# A minibinder against a Microbacterium universal stress protein

The target was a universal stress protein from Microbacterium.

Target sequence: MSERDKNAQPLYRRIIVGVDGSASATAALVHACRLADAFDAQLTVVTVWSVPIGYDGLVTGIDLERDARLAVDEIITAQTSTGDRERISIVTRAGAPAHELIAQSRSADLLVVGSRGRGGFAGLVMGSVSAQCAAHAACPVLVHHGSDVDGDTVPR

Starting binder: QKEKYILFHFPEEKFDDPKIIEGSILLLEYFKKNYGAISPETEELLKKLKSRRKTIKENEENR

Predicted structure:
């Protein structure tokens, strides 16, 4: 019985992708799914929703978290096969997107984000969320730029 | 790379983590193979990561 600091290392085990409903984030998700498959990694899709001013996120329509999850689930369903769903988990959190993604990066091997998000418009090089993640994440960050990376244009 | 590209940021505190180094090397090689080229800055990073991997392996072999 020897204890060793020598580790058997699987490569990337956990990839995280941030999704906010933008086309850029959807393209990043599609790419992250392909990477997870290629590296045999688990994929965690992180979506962050805002709490309305004056509430703590609990109202009769307390489906803010559920709505965020459903939106992501629709994207995943449209962009991945049923078999790939078992390696994908969805995390919904309240708060600021960059802050949450940076926090999640501490337990990830790779963070994938789109070059533009809800805070960016067409013509901008990089949105504030991706810039903050690139500057502050605790794991490597892949910023994906490409609005034509949907299921119809992916090489076979 | 005109219609799409990637930017890859590697946090400096991970330069001593062999799992992250190896994964990043493989990821960047995957992009070179599938996208044909990566930027000179990314190529320089890839070279730095490979050098670091070699140094870490040599230190483990000297134990």
């Amino acid at each position: 019985m020897s204890e060793r600091d020598k580790n058997a290392q699987p490569l990337y085990r956990r990839i995280i992708v941030g999704v906010d409903g933008s086309a850029s984030a959807t393209a990043a998700l599609v790419h992250a799914c392909r990477l997870a498959d290629a590296f045999d990694a688990q994929l965690t899709v992180v979506t962050v929703w805002s709490v309305p001013i004056g509430y703590d996120g609990l109202v009769t329509g307390i489906d803010l978290e559920r709505d965020a999850r459903l939106a992501v689930d629709e994207i995943i369903t449209a962009q991945t096969s049923t078999g790939d769903r078992e390696r994908i988990s969805i995390v919904t959190r309240a708060g600021a997107p960059a802050h949450e993604l940076i926090a999640q990066s501490r337990s990830a091997d790779l963070l994938v984000v789109g070059s533009r998000g809800r805070g960016g418009f067409a013509g901008l090089v990089m949105g504030s969320v991706s810039a903050q993640c690139a500057a502050h994440a605790a794991c490597p960050v892949l910023v994906h730029h490409g609005s034509d990376v949907d299921g119809d244009t992916v090489p076979r | 790379q005109k219609e799409k590209y990637i930017l890859f940021h590697f946090p400096e505190e991970k330069f001593d983590d062999p799992k992250i180094i190896e994964g990043s090397i493989l990821l960047l090689e995957y992009f070179k193979k599938n996208y044909g080229a990566i930027s000179p800055e990314t190529e320089e990073l890839l070279k730095k990561l490979k050098s670091r991997r070699k140094t870490i392996k040599e230190n483990e072999e000297n134990r």

All structures and binding outcomes here were computed, and none was measured by experiment.

## The strand edge and the first helix

Trial 1 made H9Q+Y35K, which sharply lowered predicted affinity, with the starting design as baseline. Binder H9, on the strand, had paired its backbone with target V141 and hydrogen-bonded to the backbone of target A134; binder Y35, on the first helix, had only grazed target H31. The variant could not be placed reliably on the target, so neither substitution could be singled out.

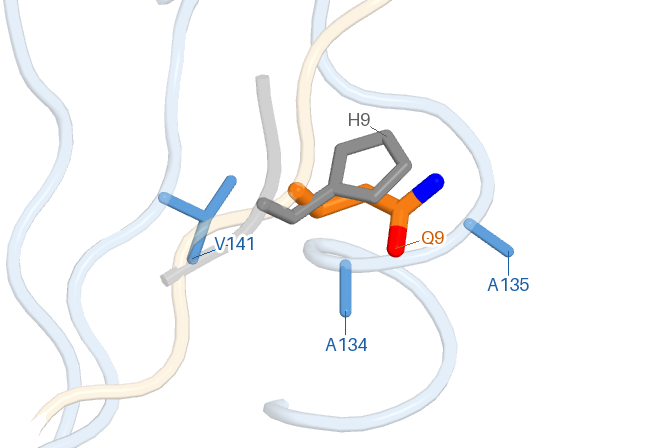
H9Q near target A134, A135 and V141, with the old side chain gray, the new one orange and target residues blue. The close-ups each come from a single predicted structure, whose polar contacts are dashed; a bond that most other predictions lack is treated as absent in the text.

In trial 2, following S24A+E60D, predicted affinity decreased relative to the starting design. Alanine at helix position 24 kept the backbone hydrogen bond to target Y12 but lost the one made by serine's hydroxyl, and binder I20 left target D109. Position 60, on the second helix, had no lasting contact either way, making position 24 the likelier cause.

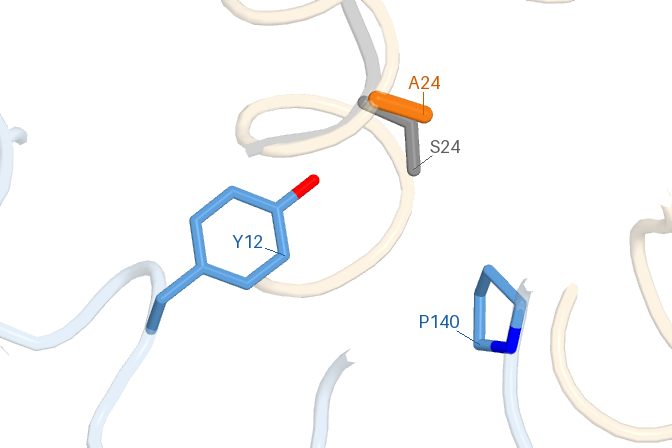
S24A with target Y12 and P140.

Trial 3 compared F31E with the starting design, and predicted binding came out better. The binder's phenylalanine had lain against target H31, L35 and L142. Glutamate gave up the leucines but hydrogen-bonded to the histidine, which may prefer a neighbor with a polar group. Binder I6 gained target H144 and binder Y30 gained target A38 and F39, although some other helix contacts lapsed. This variant became the current lead.

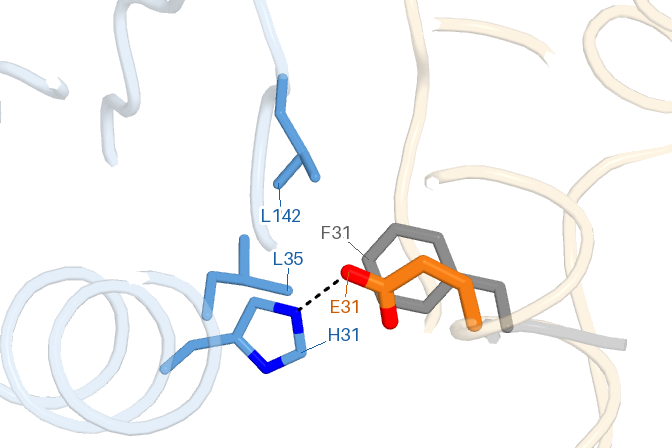
F31E with target H31, L35 and L142.

## The helix and its hydrophobic patch

Judged against the current lead, Y5A+I20R+L27F in trial 4 conferred greatly diminished predicted binding. Binder Y5 had rested on target H145 and paired with its backbone, whereas alanine only brushed it. R20 traded packing on target P140 for a salt bridge with target D109. F27 kept leucine's contacts with target Y12, L35, F39 and L110 and added L142. The new contacts did not compensate, perhaps because the strand had loosened or the ring crowded the patch.

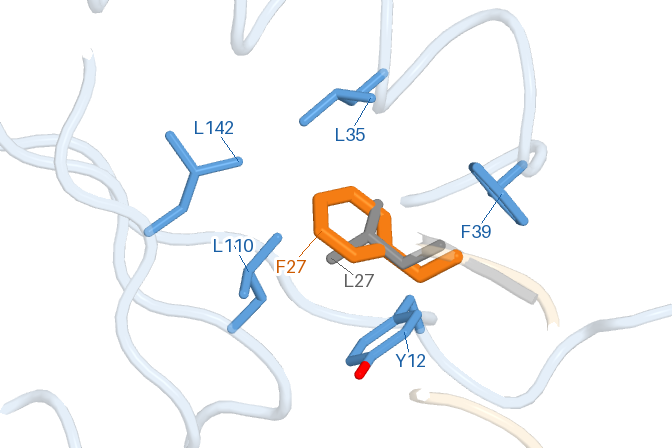
L27F with target Y12, L35, F39, L110 and L142.

In trial 5, the modelled grip of the S24G+Y35M variant loosened relative to the current lead. Glycine retained the backbone hydrogen bond to target Y12, while methionine only skimmed target H31, where tyrosine had packed. Glycine tends to destabilize helices, which may have contributed.

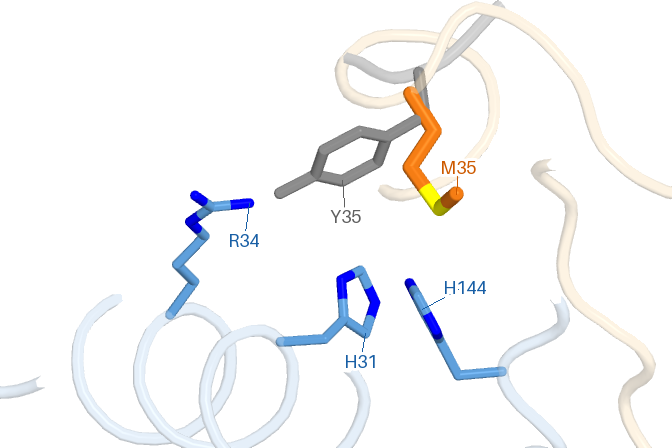
Y35M with target H31, R34 and H144.

With the current lead as baseline, H9L+G23V in trial 6 lowered predicted affinity. Binder L9 kept histidine's contacts with target A134 and V141. V23 leaned on target L11 and Y12 but lost glycine's backbone hydrogen bond to Y12, and binder I20 came off target P140. Added bulk may have displaced the helix.

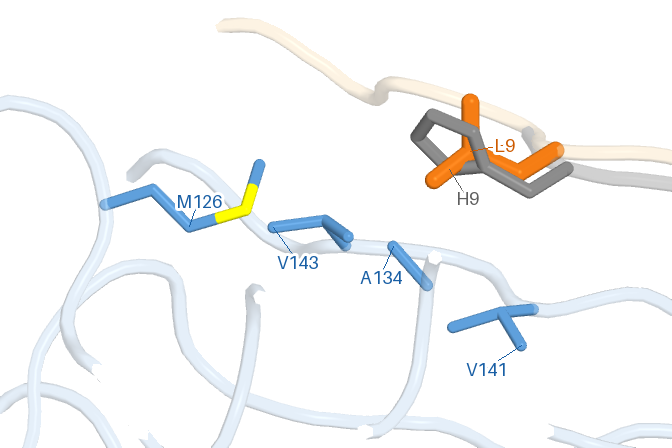
H9L with target M126, A134, V141 and V143.

In trial 7, following Q1S+Y35M, predicted affinity increased over the current lead. Neither new residue held a persistent contact: position 35 let go of target H31, and binder L26 left target L11, so the contacts did not explain the gain. Y35M had also appeared in trial 5, suggesting that S24G was the liability there. Both Q1S and Y35M were carried forward.

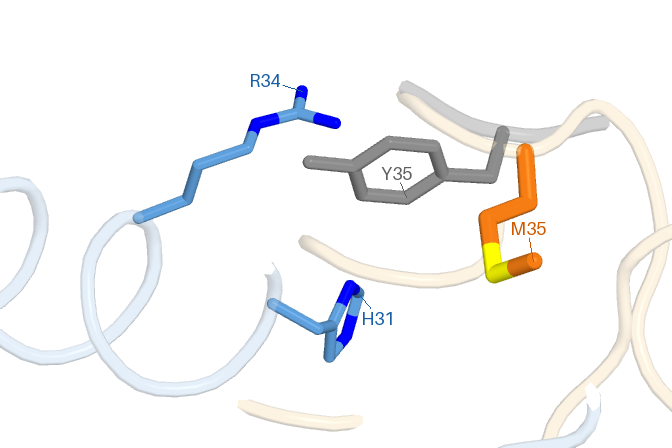
Y35M with target H31 and R34.

Trial 8 set E3T+L27F against the current lead, and predicted binding came out far worse. Binder position 3, in a loop, only grazed target H145 before and after. F27 again added target L142 to leucine's contacts, while binder E31 again stopped packing on target H31. The recurrence suggested that a ring was too large for this hydrophobic patch, although L27F was not tested alone.

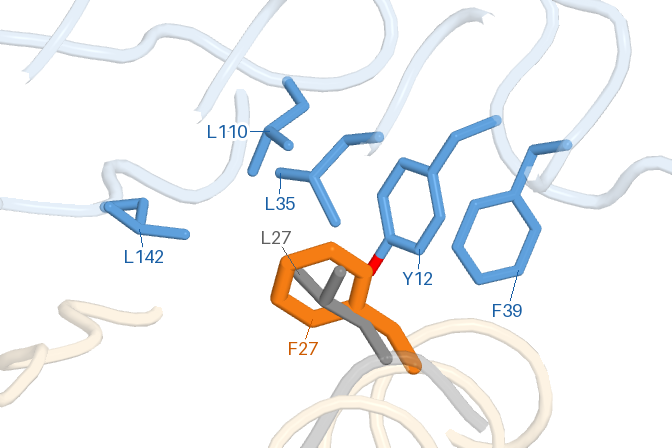
L27F with target Y12, L35, F39, L110 and L142.

## Side chains along the strand

Judged against the current lead, I6F+S24Y in trial 9 conferred much weaker predicted binding. On the strand, F6 kept isoleucine's contacts with target L142 and H144 and reached target H31. Where serine had made only light contact, Y24 pressed on target L11, Y12 and P140 and hydrogen-bonded to the backbone of target D109. Binder I20 lost target P140, so the larger residues may have gained their contacts by disturbing the fit.

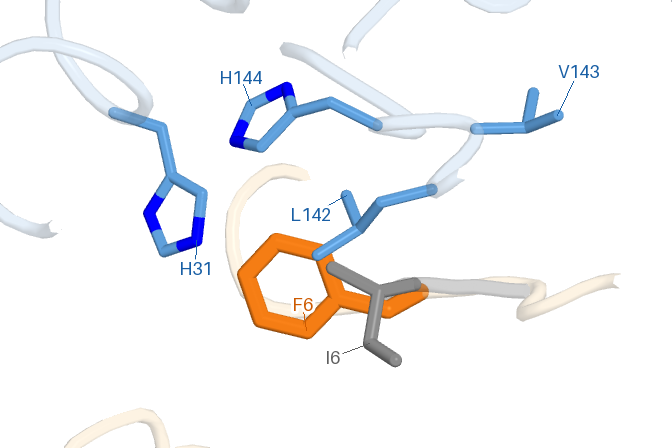
I6F with target H31, L142, V143 and H144.

In trial 10, the modelled grip of the K4P+L7T+H9A variant tightened relative to the current lead. Binder P4 settled on target S147, which lysine had scarcely reached. T7 kept the backbone pairing with target V143 and exchanged leucine's packing on target M126 for packing and a hydrogen bond with target H145. A9 preserved the contacts with target A134 and V141. Binder Y5 also gained a hydrogen bond to target H145, and binder F8 reached target L110. Threonine suits strands and offers histidine a polar partner, but the credit could not be divided. All three were carried forward.

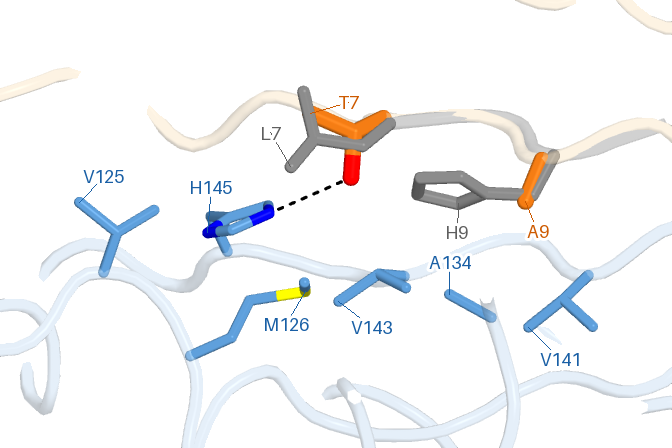
L7T and H9A with target V125, M126, A134, V141, V143 and H145.

## The helix face and neighboring positions

With the current lead as baseline, E31W in trial 11 left predicted affinity about level. Tryptophan lost glutamate's hydrogen bond to target H31 but covered target H31, L35, L142 and H144. Broader packing plausibly offset the lost bond. The current lead kept E31.

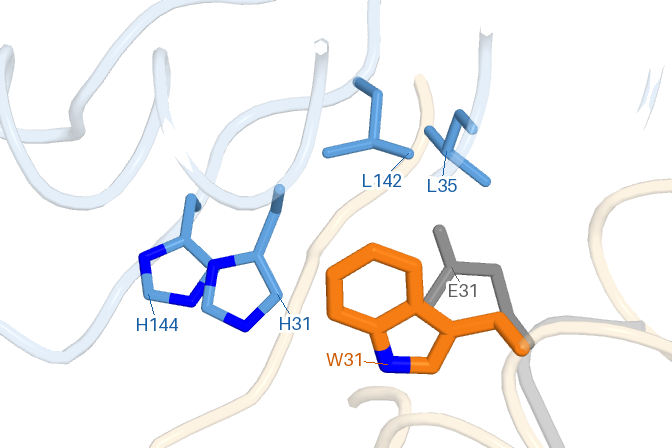
E31W with target H31, L35, L142 and H144.

In trial 12, following A9L+L27Y, predicted affinity decreased steeply from the current lead. Binder L9 touched the same target residues as alanine. Y27, like phenylalanine earlier, added target L142, while binder E31 again lost its packing on target H31. Binder Y5 lost a hydrogen bond to target H145, and T7 its packing there. Crowding at position 27 was again a plausible cause, though leucine at position 9 had also accompanied an earlier loss.

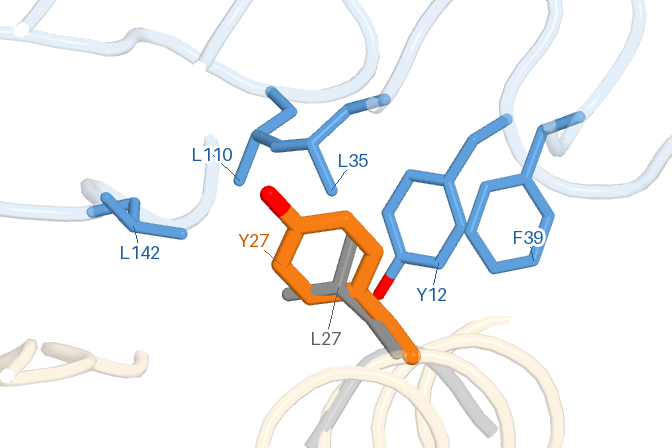
L27Y with target Y12, L35, F39, L110 and L142.

Trial 13 compared K2N+F8L+E31Y with the current lead, and predicted binding came out roughly equivalent. Binder position 2 stayed at the fringe, near target S147. L8 held target P140 and L142 but lost phenylalanine's contact with target L110. Y31 kept a hydrogen bond to target H31, as its hydroxyl would allow, but left target L142. The combination appeared tolerated and was not carried forward.

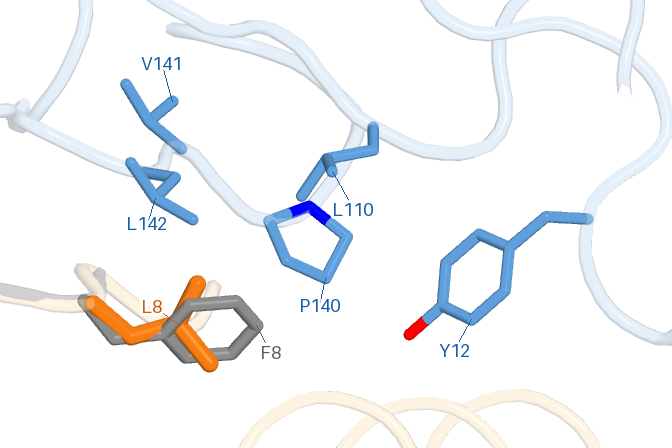
F8L with target Y12, L110, P140, V141 and L142.

Judged against the current lead, K14Y in trial 14 conferred no appreciable change in predicted binding. In the binder loop after the strand, lysine had hardly met target A138; tyrosine lay against it and hydrogen-bonded to its backbone. Binder E31 meanwhile lost target L142. The added loop contact brought no net benefit, and K14 stayed.

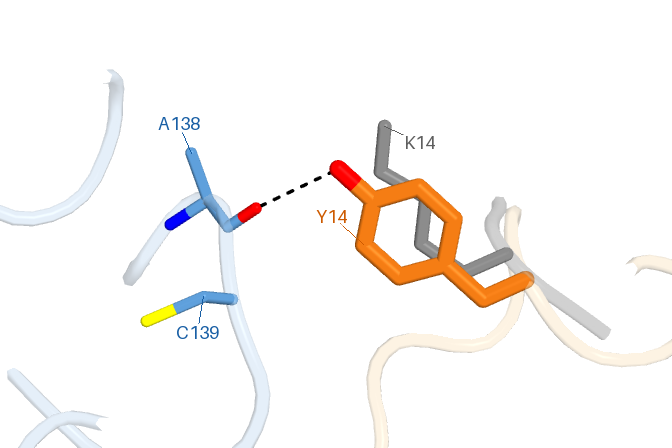
K14Y with target A138 and C139.

In trial 15, the modelled grip of the E31R variant neither tightened nor loosened appreciably against the current lead. Arginine, like glutamate, packed on and hydrogen-bonded to target H31, though it missed target L142. Since reversing the charge mattered so little, negative charge was unlikely to explain glutamate's earlier advantage. E31 was retained.

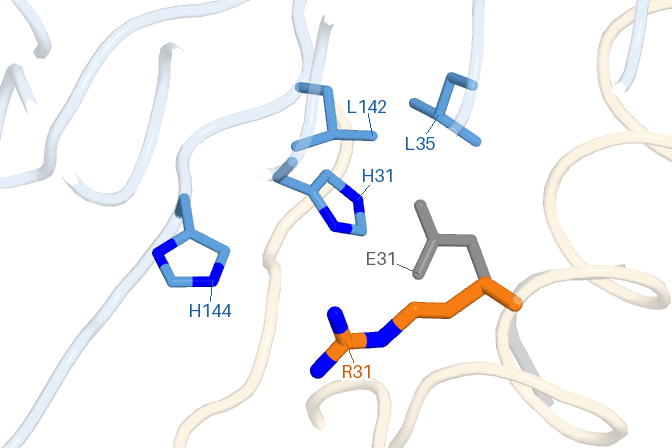
E31R with target H31, L35, L142 and H144.

With the current lead as baseline, I6V+G23V in trial 16 greatly lowered predicted affinity. Binder V6 kept target L142 and H144 and also touched target H31. V23 again pushed against target L11 and Y12, this time retaining its backbone hydrogen bond, but binder S24 lost its own to Y12 and binder F8 left target L110. Both G23V variants had lost ground, hinting that the helix needed a close approach here, though the shorter residue at position 6 could also have contributed.

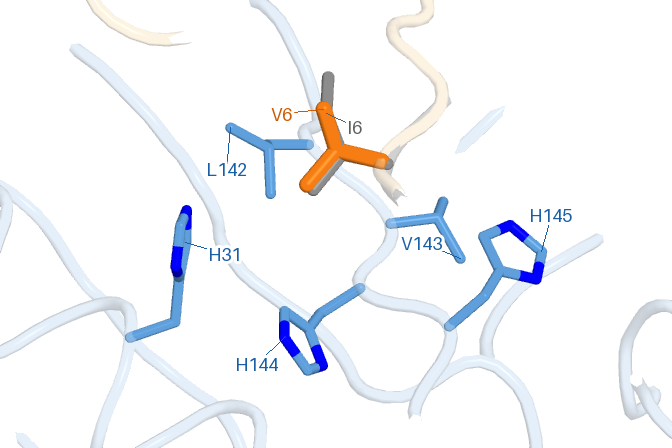
I6V with target H31, L142, V143 and H144.

## What the target wants from a binder

The best design came from trial 10. It carried Q1S+K4P+L7T+H9A+F31E+Y35M and was predicted to bind far better than the start, with a confidently modelled interface.

Final binder: SKEPYITFAFPEEKFDDPKIIEGSILLLEYEKKNMGAISPETEELLKKLKSRRKTIKENEENR

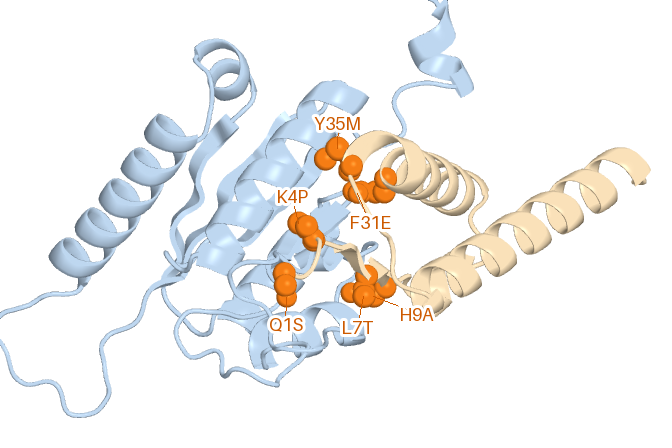
The final complex, with the target pale blue, the binder pale orange and side chains that differ from the start as orange spheres.

The predictions favored a binder strand whose positions 5, 7 and 9 paired their backbones with target H145, V143 and V141. Y5 and T7 offered polar groups to target H145, while alanine sufficed beside target A134. Between them, hydrophobic I6 and F8 covered target L142 and its neighbors; leucine appeared tolerable at position 8.

On the binder helix, the predictions favored small G23 and S24 beside target Y12, and leucine at position 27 in the patch formed by target Y12, L35, F39 and L110. Binder I20 on target P140 and Y30 on target L35, A38 and F39 flanked this core. Position 31, facing target H31, was permissive: glutamate outperformed phenylalanine, and tryptophan, arginine and, in combination, tyrosine matched glutamate. Each of these has a hydrogen-bonding group that phenylalanine lacks, although tryptophan made no such bond with the target.

The predictions disfavored variants with a ring at position 27, valine at 23, leucine at 9, or replacements of I6 or S24, though each was tested only alongside other substitutions. Extra contacts often came with weaker predicted binding, so a close fit of strand and helix appeared to matter more than added bulk.